User: The target is an Ig-like domain-containing protein from Timema.

Target sequence: MTLYLSTVSPGGSWQGISPMKGPNKGQGRGGTPTPPSTPSSLGCLPRKPPTFITPLRDIAVVSGQTARFECIVQAEPPPNVLWSKNGRIIENCQDYQIQYRNGVCRLTIPQAFPEDAGNYTCTATNMLGTIGSSGTLQVPGERRSVRKP

Starting antibody Fv, numbered sequentially along each chain: VH: DVQLQESGPSLVKPSQTLSLTCSVTGDSVRSYAWSWIRKFPGNRLEYMGYVYKSGRKIYNPSLKSRISITRDTSKNQYYLDLNSVTTEDTATYYCANLDEDYWGQGTLVTVSA VL: DIVLTQSPATLSVTPGNSVSLSCRASQSILIFLHWYQQKSHESPRLLIKAASTRESGIPSRFSGSGSGTDFTLSINSVETEDFGMYFCQQEITRPPTFGGGTKLEIK

Advisor: All structures and binding effects here are predictions from scoring modelled interfaces, not measurements.

User: What does light I31->Q + F32->I do?

Advisor: This mutant scores far below the starting design, which remains the template. In CDR-L1, light I31 originally rests against target L5, and light F32 against target S84 and I89. The mutant has no reliable pose, so its contacts are unknown. Losing the broad aromatic face may matter, but the two edits cannot be separated.

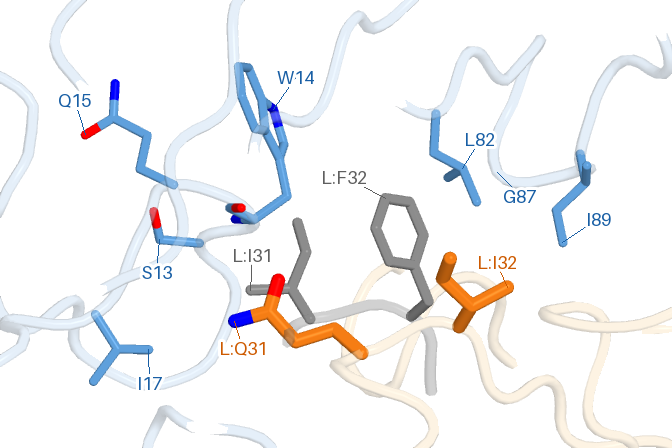
Light I31->Q + F32->I near target W14, L82 and I89, with old side chains gray, new ones orange and target residues blue. Dashes in these pictures mark polar contacts in a single prediction; the description keeps to bonds found in a majority of the models.

User: How about heavy I58->V + light A50->M?

Advisor: Predicted affinity decreases, so the template stays. Heavy position 58 only grazes target E91 with either side chain. Light M50 presses on target G87, which alanine hardly reached, but the pose shifts and two hydrogen bonds disappear: heavy D27 to target S145, and heavy Y52 to target E91. The longer methionine may nudge the antibody out of position.

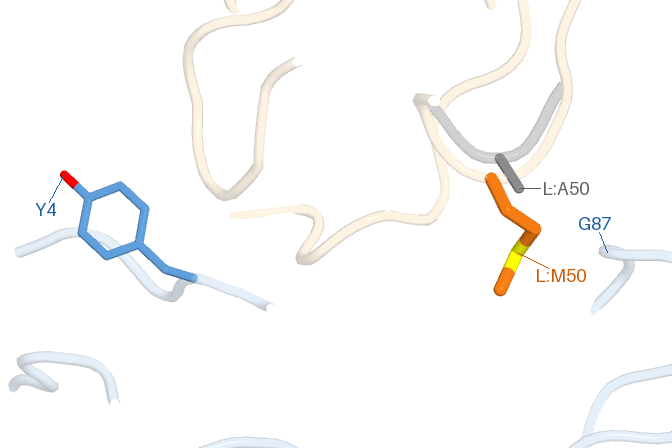
Light A50->M with target Y4 and G87.

User: What happens with heavy Y52->F?

Advisor: It scores about level with the template and is not kept. Removing the hydroxyl in CDR-H2 removes a hydrogen bond to target E91, while the ring still lies against that residue. Light R94 also loses its packing there. The hydrogen bond seems to add little in this pose, perhaps because water can satisfy the glutamate instead.

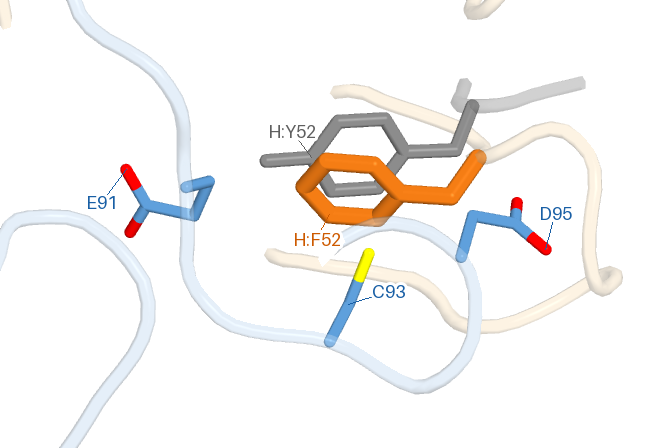
Heavy Y52->F beside target E91, C93 and D95.

User: And heavy S54->I + light E91->Y?

Advisor: The pair is predicted to impair binding severely and is dropped. In the template, heavy S54 makes a backbone hydrogen bond to target D95. Light E91, in CDR-L3, forms a salt bridge with target R88, bonds to the backbone of target I89 and packs against both. The mutant cannot be placed confidently. Replacing that acid with a bulky neutral ring is a plausible cause, though the heavy edit may contribute.

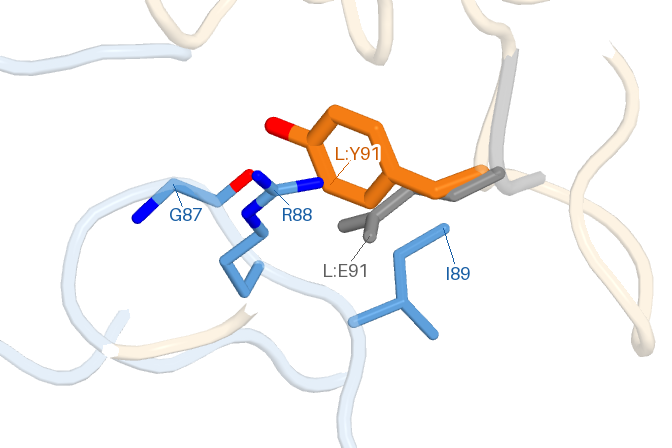
Light E91->Y laid onto the earlier pose, with target G87, R88 and I89.

User: What about light F32->T + K49->Y?

Advisor: Predicted affinity decreases sharply, leaving the template unchanged. The edits replace the ring that covers target S84 and I89, and a framework lysine that hydrogen-bonds to the backbone of target N86. Threonine offers much less surface, and tyrosine lacks lysine's flexible reach. Either could hurt, but there is no dependable pose to show how.

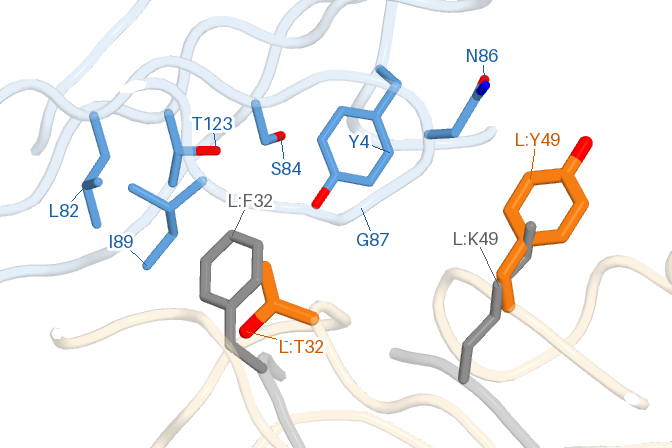
Light F32->T + K49->Y around target S84, N86 and I89.

User: How does light L30->I + I92->V fare?

Advisor: It scores above the template and takes its place. Light L30 only skimmed several target residues, whereas I30 packs against target M20. In CDR-L3, light V92 keeps the contact with target I89 and exchanges target L82 for M20. The shifted pose also lets heavy Y50 hydrogen-bond to target E91. Together, these small changes in hydrophobic shape appear to seat the antibody better.

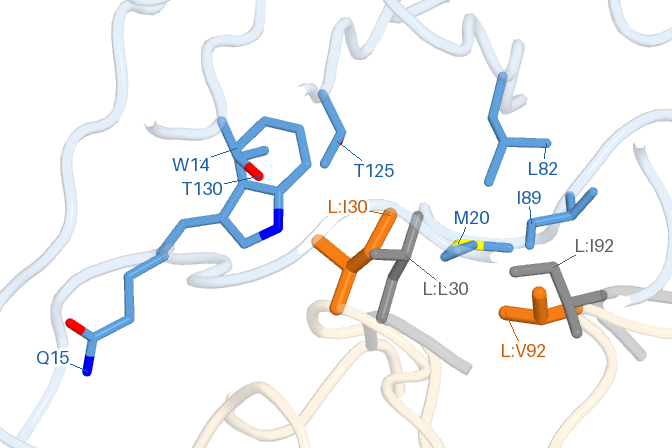
Light L30->I + I92->V among target M20, L82 and I89.

User: What comes of light I31->Y + E91->F?

Advisor: This mutant scores far below the new template and is discarded. Light I31 has no consistent contact to lose, but light E91 still holds target R88 and I89. Phenylalanine can supply neither a salt bridge nor a side-chain hydrogen bond. No trustworthy pose emerges, so the lost acid is only a suspect, as is the added bulk at light 31.

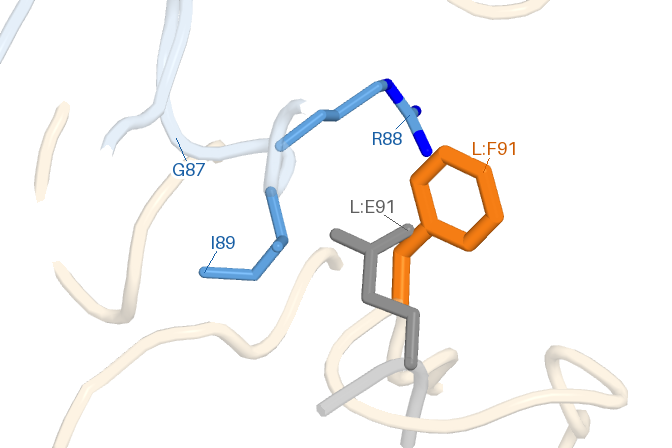
Light E91->F with target G87, R88 and I89.

User: And heavy R56->Y + light E91->D?

Advisor: Predicted affinity increases, and both edits enter the template. Heavy position 56 goes from brushing target N92 to brushing Q94. Light D91 keeps the packing and backbone bond with target I89, although the salt bridge to target R88 is absent in this pose. Heavy K53 and S54 gain hydrogen bonds to target D95, and heavy R30 meets target R144. The benefit may come from this repositioning, which neither edit can claim alone.

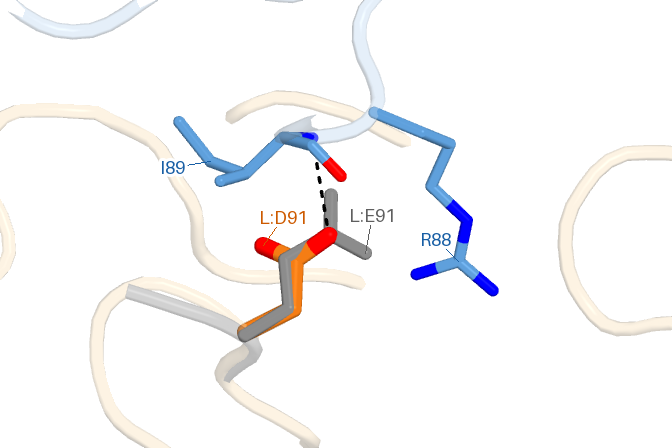
Light E91->D by target R88 and I89, with the old binder laid onto the new pose.

User: What is the effect of light K49->R + T93->I?

Advisor: Predicted affinity is essentially unchanged, so neither is kept. Light R49 preserves lysine's bond to the backbone of target N86, but brings its positive charge near target R88. Light position 93 makes no stable contact either way. Light V92 picks up packing with target I89 as light D91 lets go of it, suggesting an even trade.

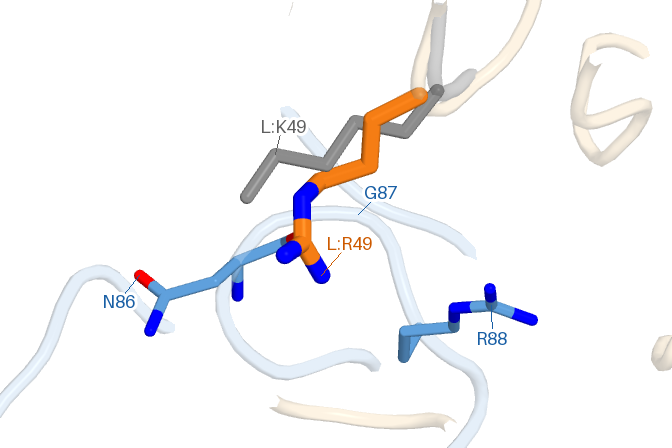
Light K49->R near target N86, G87 and R88, with the old binder overlaid on the new pose.

User: What if light V92->I restores the original residue?

Advisor: The score is about the same, and valine stays. Light V92 by now only grazes target L82 and I89, while the larger isoleucine settles against L82. The extra contact brings no clear gain, so either branched side chain seems acceptable in this template.

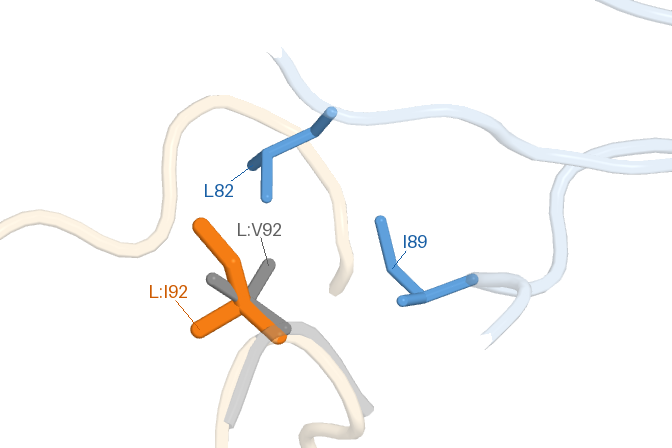
Light V92->I beside target L82 and I89, with the old binder placed on the new pose.

User: How about heavy Y32->L + light F32->L?

Advisor: These edits are predicted to impair binding greatly, and the template stands. Heavy Y32 lay against target E115 and hydrogen-bonded to target R143; leucine scarcely reaches E115. Light F32 covered target L82, S84 and I89, whereas leucine sits on target G87. Light K49 also loses its bond to target N86. Every mutant replacing light F32 has fared badly, which suggests the ring matters, although each carried a second edit.

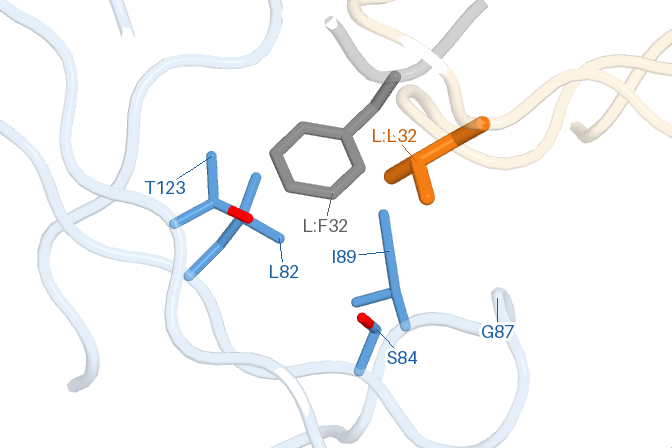
Light F32->L with target L82, S84, G87 and I89.

User: What does heavy S31->K + light P96->L do?

Advisor: It scores on a par with the template and is set aside. In CDR-H1, heavy K31 still touches target E115, but loses serine's hydrogen bond and forms no salt bridge despite the opposite charges. Light position 96 has no steady contact before or after. Heavy D27 and Y32 also lose their links to target R143, so the contacts do not explain why the score holds.

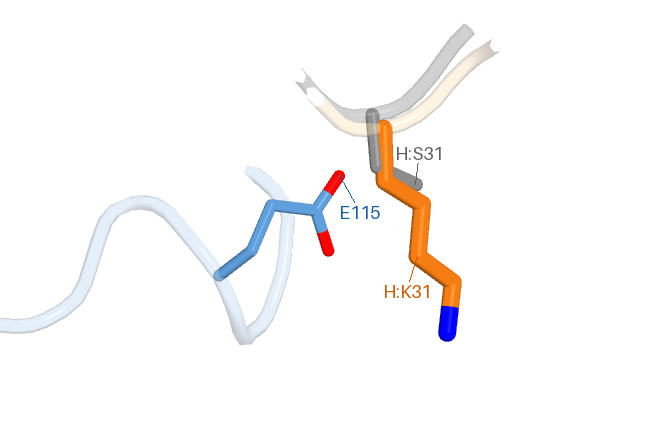
Heavy S31->K next to target E115, with the old binder laid onto the new pose.

User: And heavy S31->Y?

Advisor: This edit is predicted to improve binding and joins the template. Serine contacted only target E115. Tyrosine gives up that hydrogen bond but spreads across target F113, E115 and R147. As the pose adjusts, heavy K53 bonds to the backbone of target Q111, while heavy D27 loses its salt bridge to target R143. The gain belongs to this single edit, probably because a ring can cover both aromatic surface and the carbon stems of charged residues.

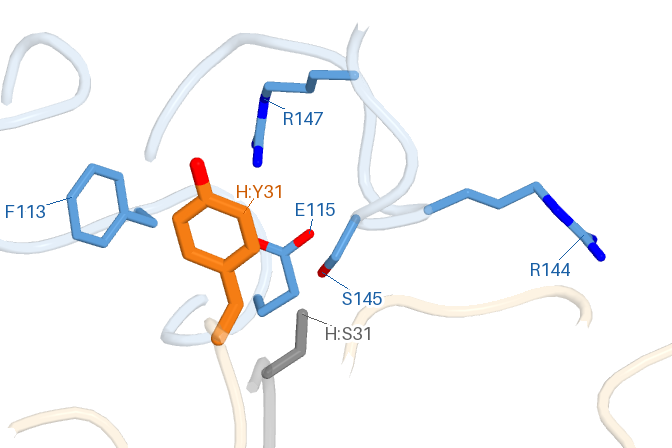
Heavy S31->Y among target F113, E115 and R147.

User: What happens with heavy Y52->G + light I31->P?

Advisor: The mutant scores below the template and is not carried forward. Heavy Y52 now rests on target C93, whereas glycine makes only glancing contact with target D95. Light P31 loses isoleucine's faint touch on target L5. Removing the ring may leave a gap, and both glycine and proline can alter a loop's shape.

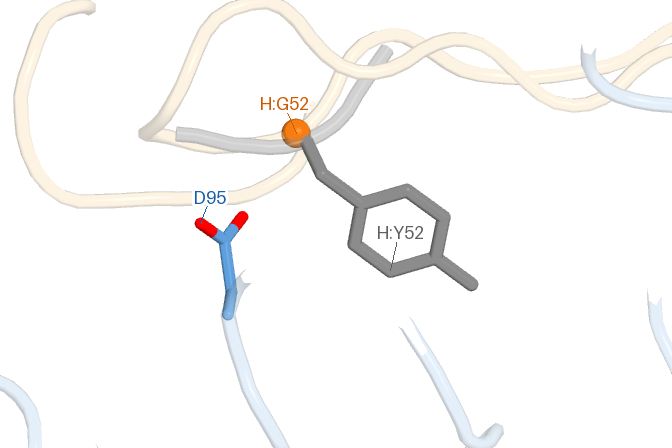
Heavy Y52->G near target D95, with the old binder overlaid on the new pose.

User: How does heavy S28->D + light D91->P fare?

Advisor: Predicted affinity decreases steeply, so the template is retained. Heavy S28 only skims target S145 and V146. Light D91, in this template, forms a salt bridge with target R88 as well as holding target I89. The mutant yields no credible pose. Proline removes the charge and constrains the backbone, making it the likelier cause, though it is not tested alone.

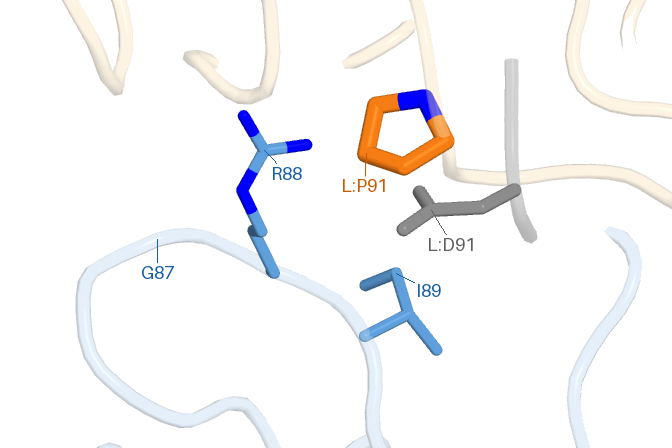
Light D91->P with target G87, R88 and I89.

User: What about heavy Y32->Q + I58->S?

Advisor: Predicted affinity increases, and this mutant becomes the template. Heavy Q32 keeps the packing against target E115, so a ring seems unnecessary there. In CDR-H2, heavy S58 replaces isoleucine's nonpolar contact with a hydrogen bond to target E91, plausibly a better match for a carboxylate. Heavy Y50 also bonds to that glutamate, and heavy D27 regains its salt bridge with target R143, although heavy Y52 leaves target C93. Either edit could supply the gain.

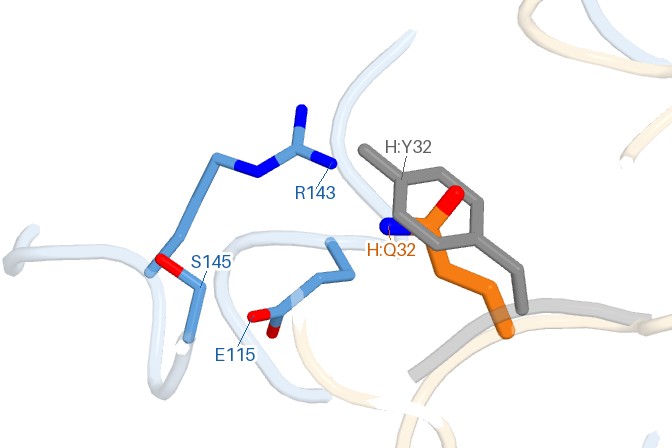
Heavy Y32->Q beside target E115, R143 and S145.

User: Which design is best overall?

Advisor: The current template, which scores far above the start and has a confidently predicted interface. It carries heavy S31->Y + Y32->Q + R56->Y + I58->S and light L30->I + E91->D + I92->V.

Final sequence: VH: DVQLQESGPSLVKPSQTLSLTCSVTGDSVRYQAWSWIRKFPGNRLEYMGYVYKSGYKSYNPSLKSRISITRDTSKNQYYLDLNSVTTEDTATYYCANLDEDYWGQGTLVTVSA VL: DIVLTQSPATLSVTPGNSVSLSCRASQSIIIFLHWYQQKSHESPRLLIKAASTRESGIPSRFSGSGSGTDFTLSINSVETEDFGMYFCQQDVTRPPTFGGGTKLEIK

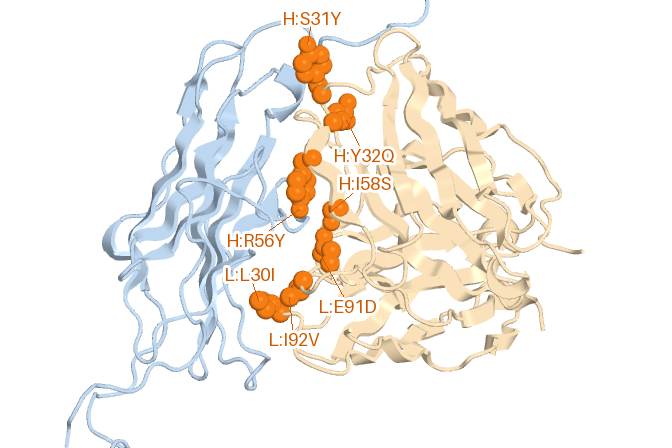
The final complex, with the target pale blue, the binder pale orange and side chains that differ from the start as orange spheres.

User: What does this target want from a binder?

Advisor: The predictions favor a light chain that grips target R88 and I89, with an acid at light 91 and phenylalanine at light 32. Light 49 accepts lysine or arginine beside target N86, and light 92 accepts valine or isoleucine.

On the heavy chain, they favor hydrogen-bond donors facing the target's acids: heavy Y50, Y56 and S58 around target E91, heavy S54 at target D95, and heavy K53 at target D116. Heavy 52 suits tyrosine or phenylalanine, and heavy 32 accommodates glutamine. The clearest single gain is tyrosine at heavy 31, across target F113 and E115.

They argue against aromatics or proline at light 91, smaller side chains at light 32, glycine at heavy 52 and possibly bulk at light 50, though each of these warnings rests on paired edits.